# Substitutions in a minibinder against a Deinococcus phage-related protein

Target, a phage-related protein from Deinococcus: MSDRELLWVGSSKQALLDMPEEVRREFGFVLRAVQQGQEHPSIKTWTGAAGVYEIRVNDPDSTYRTVYVANLPDAIYVLHAFQKKSMKGIKTSQRDKDMVRDGLGAARDHSRQVMAARATQAAPKRKEKKK

Starting minibinder: SKKYRSVEELTKIVEYYISVYKNSSDKELIKKVRKETLNAMVYSNFASDSSKEQKQIWALIERVPALPQ

The predicted pose of the binder on its target:
Amino acid sequence: MSDRELLWVGSSKQALLDMPEEVRREFGFVLRAVQQGQEHPSIKTWTGAAGVYEIRVNDPDSTYRTVYVANLPDAIYVLHAFQKKSMKGIKTSQRDKDMVRDGLGAARDHSRQVMAARATQAAPKRKEKKK
Amino acid sequence: SKKYRSVEELTKIVEYYISVYKNSSDKELIKKVRKETLNAMVYSNFASDSSKEQKQIWALIERVPALPQ
């Protein structure tokens, strides 16, 4: 059983740290399920980009809370997180979508660097054309 | 509420909950302490800058017993 590392883009970590502790606890367990490759009812694919998932937590105080993650080869990346009052409309704004896309770009760049480094470390040192 | 705790501190908190779980018949106390324990652990997991520390915290979380039936 291999648990995926969890990495944070931009201010996404602070956004989750600022949420009420009950909400943060719930996101913690959902993010853990993502790290373990497990399904969870709160996880849905996001149509805005391949490989991006949207996580929503039930809201006892009428505040809508959403977290976006990307499952990349090296890690699960938290791309963006926000909270909005649900009684005013709960759709992801264009600004939020832009932040998710920017975060995905940064996450993909970082993931490529990590994977390139791992490939270099794993390569045989005596890769000779002759025997 | 919002307080980072080391793995050492969280270990003591988990051990306290396990003691409450084993030695108390007060179901509301057990629920309360369990919730407080998990809140502290998730906060420190999110606040941590270390993949190694995060793995240690999740190993501790797995030791937290489910609520009694």

Every structure and binding outcome here is a computed prediction, with no experimental affinity data behind it.

## 1. V42R + W58E

The V42R + W58E variant probably binds the target much worse than the starting design, the current lead. Binder V42, in helix 2, rests against target R24 and R25, while W58, in helix 3, covers target G28, F29 and R32. The variant cannot be placed reliably, so its new contacts are unknown. Arginine at 42 would face like charges, and glutamate at 58 gives up a broad aromatic surface. Either could be responsible.

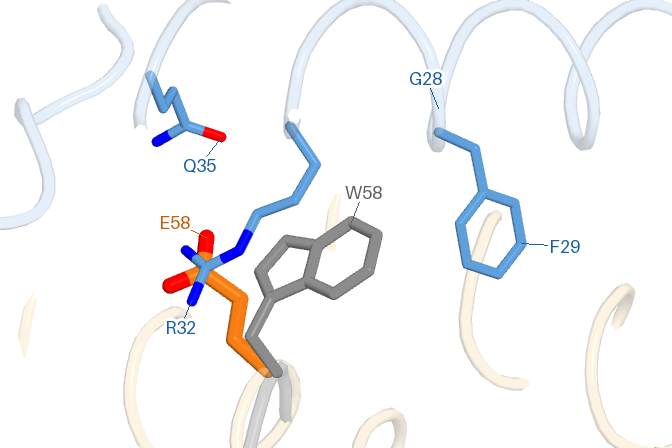
W58E on the earlier pose near target G28, F29 and R32, with the old side chain gray, the new one orange and target residues blue. Only one of the repeated predictions is pictured each time, with dashes for its possible hydrogen bonds; only those that persist from model to model count as bonds in the text.

## 2. S48D + E62H

Per the model, S48D + E62H probably lowers affinity sharply. In the lead, loop residue S48 only grazes target K13, and E62 in helix 3 forms a salt bridge with target R32. No dependable complex emerges. Aspartate might seem a good neighbor for a lysine, but a mostly neutral histidine cannot replace the charge at 62, which may be the greater cost.

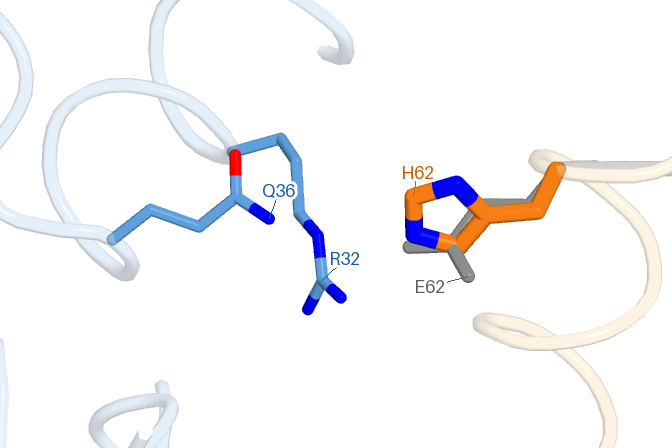
E62H on the earlier pose, with target R32 and Q36.

## 3. Y43I + Q54M

Variant Y43I + Q54M, scored against the target, shows a large predicted loss in affinity. Binder Y43, in helix 2, lies against target L17 and R24, and Q54, in helix 3, just brushes target L6. The variant's position is uncertain. A tyrosine ring suits both a leucine and the flat end of an arginine, and the shorter isoleucine may not span them, though Q54M could also contribute.

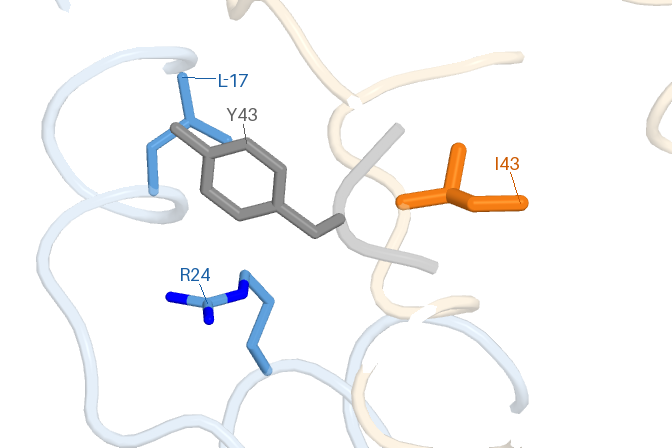
Y43I on the earlier pose, with target L17 and R24.

## 4. K2N + F46G

What K2N + F46G does to predicted binding is weaken it severely. Binder K2, near the N-terminus, makes a salt bridge with target D18. F46, in helix 2, sits in a largely nonpolar pocket formed by target W8, L16, R24, G28 and L31. The model finds no convincing fit for the variant. Glycine would empty that pocket and loosen the helix, so it is the likelier culprit, although the charge at 2 disappears too.

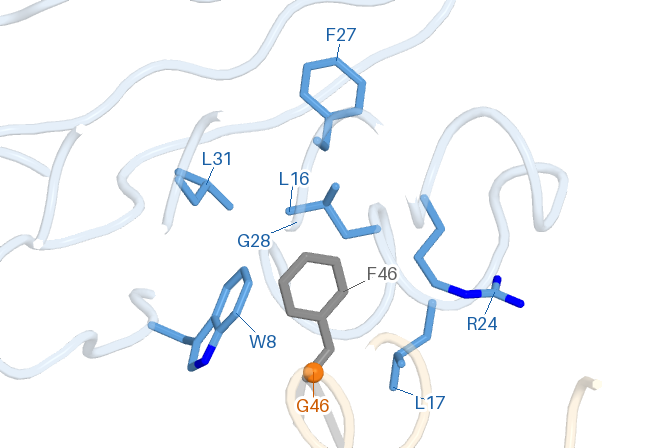
F46G on the earlier pose, among target W8, L16, R24, G28 and L31.

## 5. F46Y + E62L

The F46Y + E62L variant probably binds far worse, and its placement is unresolved. Tyrosine keeps the ring at binder position 46 but would bring a hydroxyl into the pocket by target W8 and L31, perhaps with no room or hydrogen-bond partner. Leucine at 62 cannot form the salt bridge with target R32. This variant therefore cannot tell us whether tyrosine alone is tolerated.

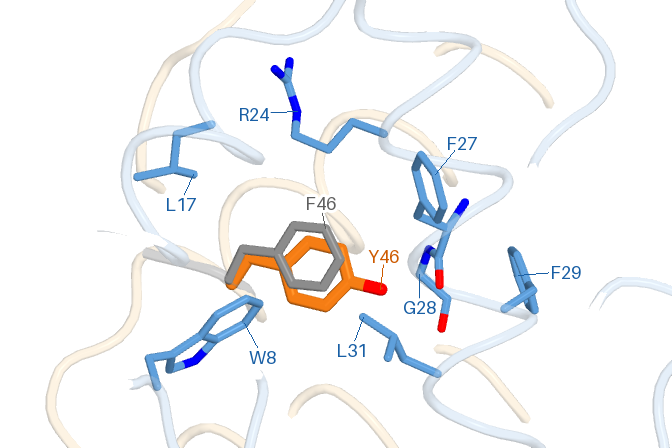
F46Y on the earlier pose, with target W8, R24, G28 and L31.

## 6. N39Q + Y43E

According to the model, N39Q + Y43E probably cuts affinity heavily. Binder N39, in helix 2, hydrogen-bonds to both target E21 and R25. No trustworthy structure shows what replaces this, but glutamine's extra methylene could push the amide out of register. Glutamate at 43 could in principle pair with target R24, yet it removes the ring and puts a charge beside target L17.

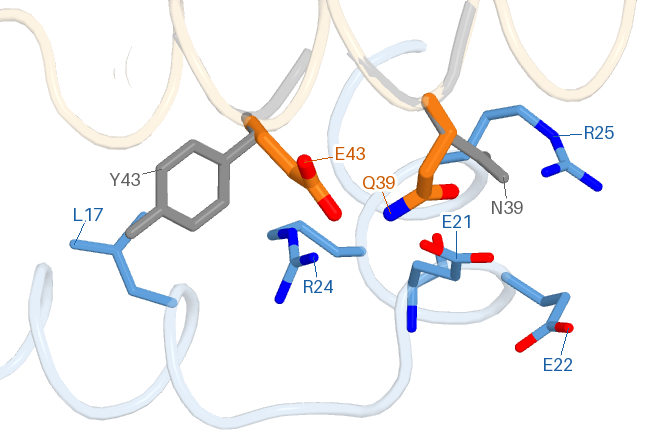
N39Q + Y43E on the earlier pose, with target L17, E21, R24 and R25.

## 7. D49V + E62K

Scored against the target, D49V + E62K gives a steep predicted drop in affinity. The lead has salt bridges from loop residue D49 to target K13 and from E62 to target R32. Valine removes the first charge and lysine reverses the second, and no clear binding mode remains. Every replacement of E62 so far has fared badly, which suggests an acid belongs there, though each came with another substitution.

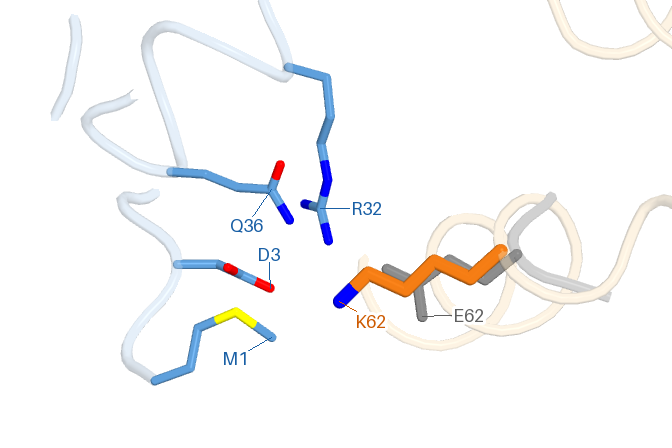
E62K on the earlier pose, with target D3, R32 and Q36.

## 8. K35R + Q54M

The expected effect of K35R + Q54M is to weaken binding greatly. In the lead, K35 in helix 2 leans on target R25. The variant docks differently: its R35 has no lasting partner, and its M54 meets target P73, whereas Q54 lay near target L6. Even substitutions that look mild can accompany a change of pose, and these contacts do not reveal which one drives it.

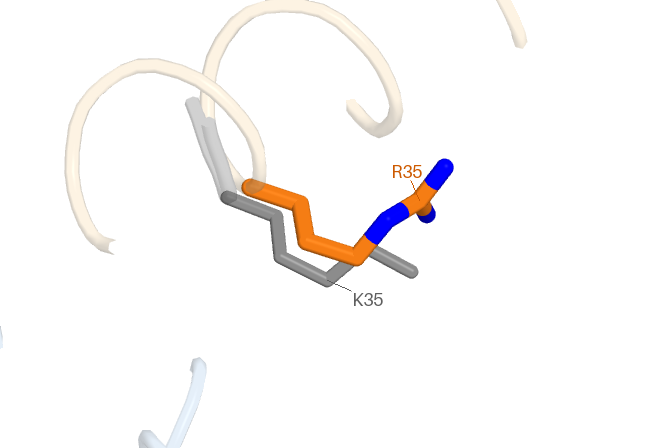
K35R with the old binder laid onto the new pose, and no target residue close enough to draw.

## 9. L38I + S48N

The L38I + S48N variant probably binds much more weakly. Binder L38, in helix 2, nestles against target R25 and F29, while S48 is marginal to the interface. The model cannot settle on a complex. Isoleucine branches closer to the backbone and might fit less well, or asparagine might disturb the loop, but the contacts do not explain so large an effect.

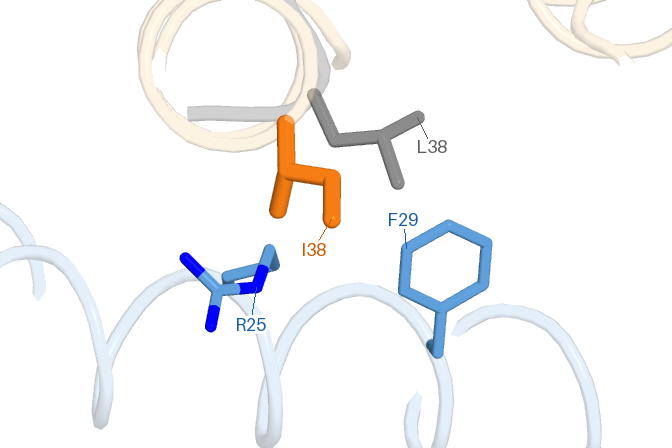
L38I on the earlier pose, with target R25 and F29.

## 10. Y16F + N39D

Per the model, Y16F + N39D probably reduces affinity a great deal. Binder position 16, in helix 1, makes no consistent target contact with either ring. The new D39 forms a salt bridge with target R25, but it also sits close to negatively charged target E21, and the asparagine's hydrogen bond to that residue is gone. The likely lesson is that a neutral amide can serve both an acid and a base, while a carboxylate attracts one and repels the other.

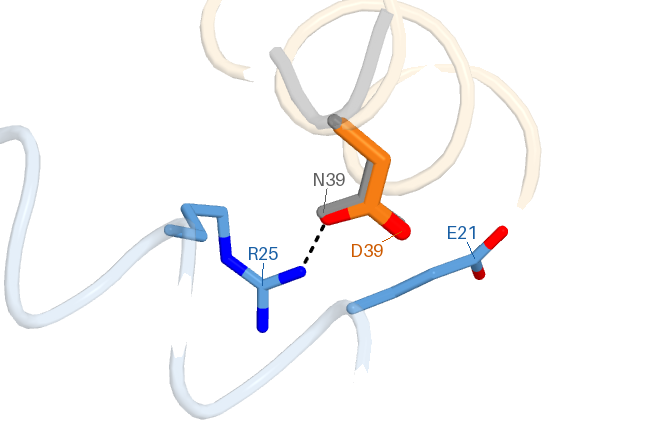
N39D with target E21 and R25.

## 11. V42F + N45L

Variant V42F + N45L, scored against the target, shows a predicted gain in affinity and becomes the current lead. Where binder V42 touched target R24 and R25, F42 lies across target R25, G28 and F29. Glycine has no side chain, so G28 plausibly leaves room for a ring to lie against the target helix. Position 45, also in helix 2, has no persistent target contact before or after, though leucine may stabilize the helix. Neither substitution is tested alone.

The rest of the interface adjusts. New hydrogen bonds join the binder's S1 backbone to target R24, its A47 backbone to target K13, and its Q54 to the backbone of target L6. Meanwhile, binder K2, N39 and W58 lose their close packing with target D18, R25 and G28, respectively.

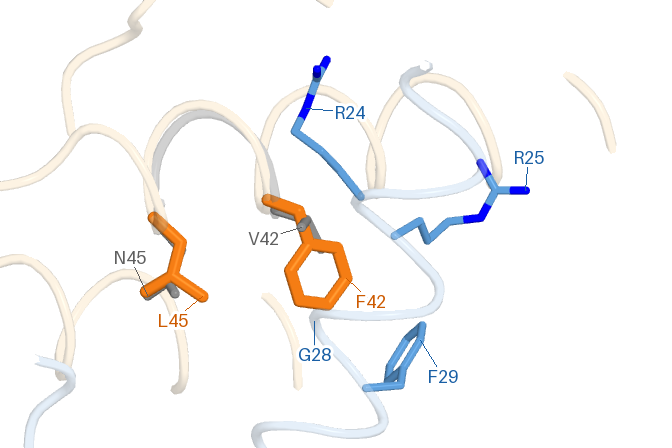
V42F + N45L with target R24, R25, G28 and F29.

## 12. R5Y + P65E

What R5Y + P65E does to predicted binding is strengthen it, so both substitutions join V42F + N45L in the current lead. Binder position 5, in the N-terminal loop, engages the target with neither side chain. P65 in helix 3 had no regular partner either, but E65 reaches target F29. That contact is packing, with no salt bridge seen. Removing proline may also steady the end of the helix, though a contribution from Y5 cannot be excluded.

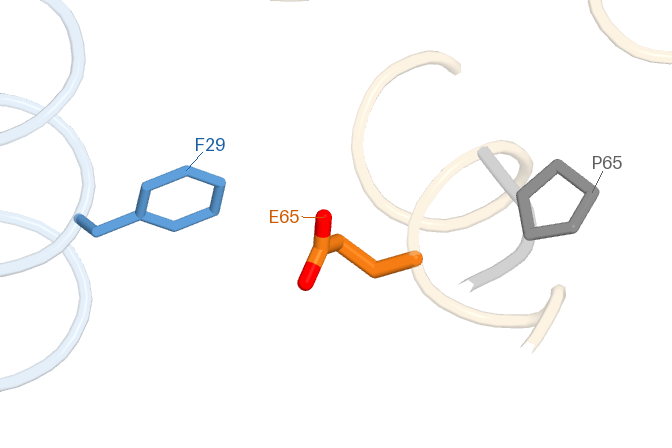
P65E beside target F29, with the old binder laid onto the new pose.

## 13. N39Q + F42Q

The N39Q + F42Q variant probably binds far worse than the current lead and has no well-defined pose. Binder N39 still hydrogen-bonds to target E21 and R25 in the lead, and a longer amide may again miss that geometry. Glutamine at 42 swaps the ring over target G28 and F29 for a flexible polar group. Together with the arginine variant, this hints that 42 should be nonpolar.

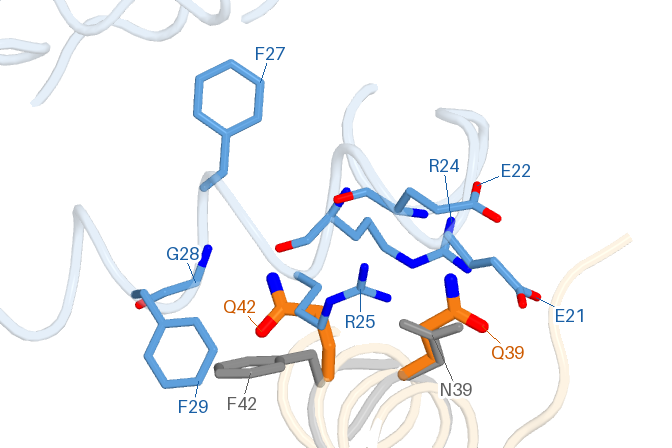
N39Q + F42Q on the earlier pose, with target E21, R25, G28 and F29.

## 14. A47G + I61P

In the model, A47G + I61P probably lowers affinity drastically. Binder A47, in helix 2, touches target L17 and hydrogen-bonds through its backbone to target K13. I61, in helix 3, now only skims target F29. With no reliable complex to inspect, I suspect the fold: glycine adds flexibility as well as removing a methyl group, and proline interrupts a helix's hydrogen bonding.

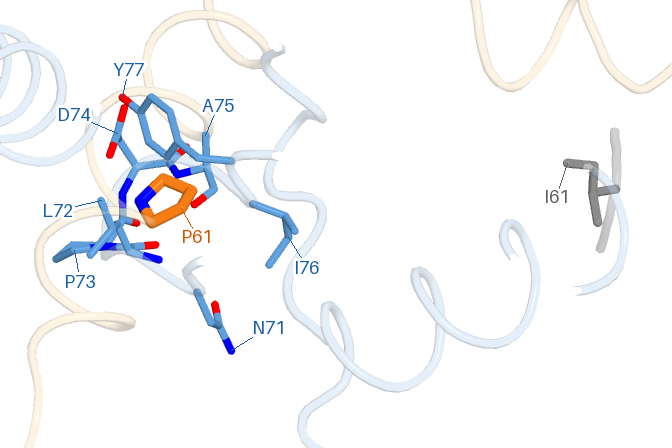
I61P on the earlier pose, with target N71, L72, P73 and D74.

## 15. W58K + R63K

Scored against the target, W58K + R63K comes out with a major predicted loss in affinity, and its docking is uncertain. Binder W58 rests against target R32 in the lead, while R63, also in helix 3, has no stable target contact. An indole is a good partner for arginine, whereas lysine would bring a like charge. Since the glutamate variant also fared badly, the missing ring may matter more than the sign of the charge.

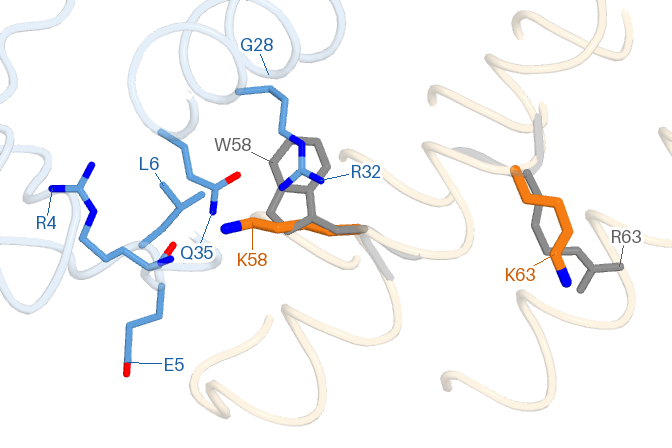
W58K + R63K on the earlier pose, with target L6, G28, R32 and Q35.

## 16. L38E + F46D

The predicted effect of L38E + F46D is to weaken binding dramatically. In the lead, L38 contacts target R25 and F29, and the pocket around F46 now includes target L6. The variant finds no credible placement. Arginines border both sites, but both also have nonpolar walls, and stripping water from a carboxylate to bury it there is probably costly.

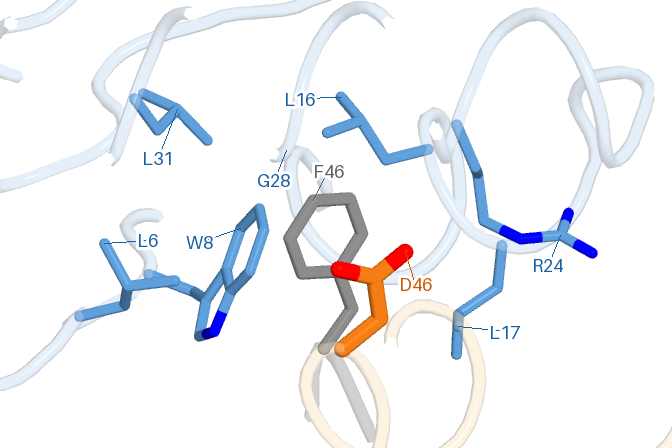
F46D on the earlier pose, among target L6, W8, L16, R24 and L31.

## 17. F46M + W58E

The F46M + W58E variant probably binds much worse, again without a dependable structure. Methionine keeps binder position 46 hydrophobic but lacks a rigid, flat face for the pocket by target W8 and L31. Glutamate at 58 could pair with target R32, but removes the indole that lay against it. Two aromatic residues go at once, so methionine's own effect is unknown.

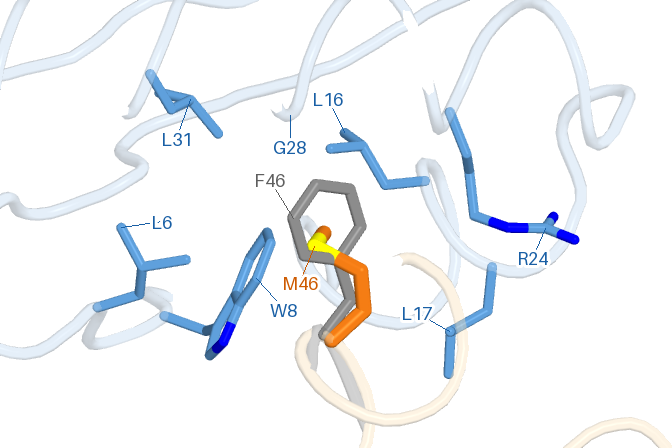
F46M on the earlier pose, among target L6, W8, L16, R24 and L31.

## What this target wants

The best design carries R5Y + V42F + N45L + P65E. It is predicted to bind far better than the starting design, with a confidently modelled interface.

Final sequence: SKKYYSVEELTKIVEYYISVYKNSSDKELIKKVRKETLNAMFYSLFASDSSKEQKQIWALIERVEALPQ

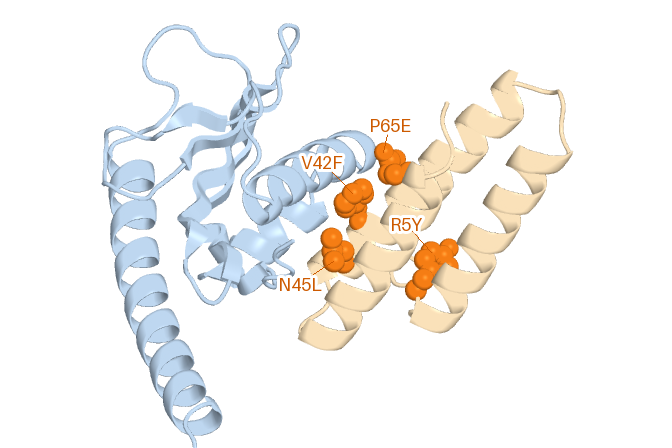
The final complex, with the target pale blue, the binder pale orange and side chains that differ from the start as orange spheres.

Because substitutions came in pairs, preferences at single positions are inferences. The predictions favor a nonpolar, aromatic face on binder helix 2: F46 in the pocket of target L6, W8, L16 and L31, F42 over target G28 and F29, and Y43 against target L17 and R24. Binder L38 adds cover for target F29 and A47 for target L17, while L45 reaches target L6 in the final model. In helix 3, they favor W58 against target R32 and E65 beside target F29.

Around that core, the predictions favor matched polar groups: the short amide of binder N39 between target E21 and R25, Q54 at the backbone of target L6, and acids at 49 and 62 facing target K13 and R32. They argue against trading the interface rings for charged or smaller side chains, placing an acid beside target E21, removing those salt bridges, and putting glycine or proline into the binding helices.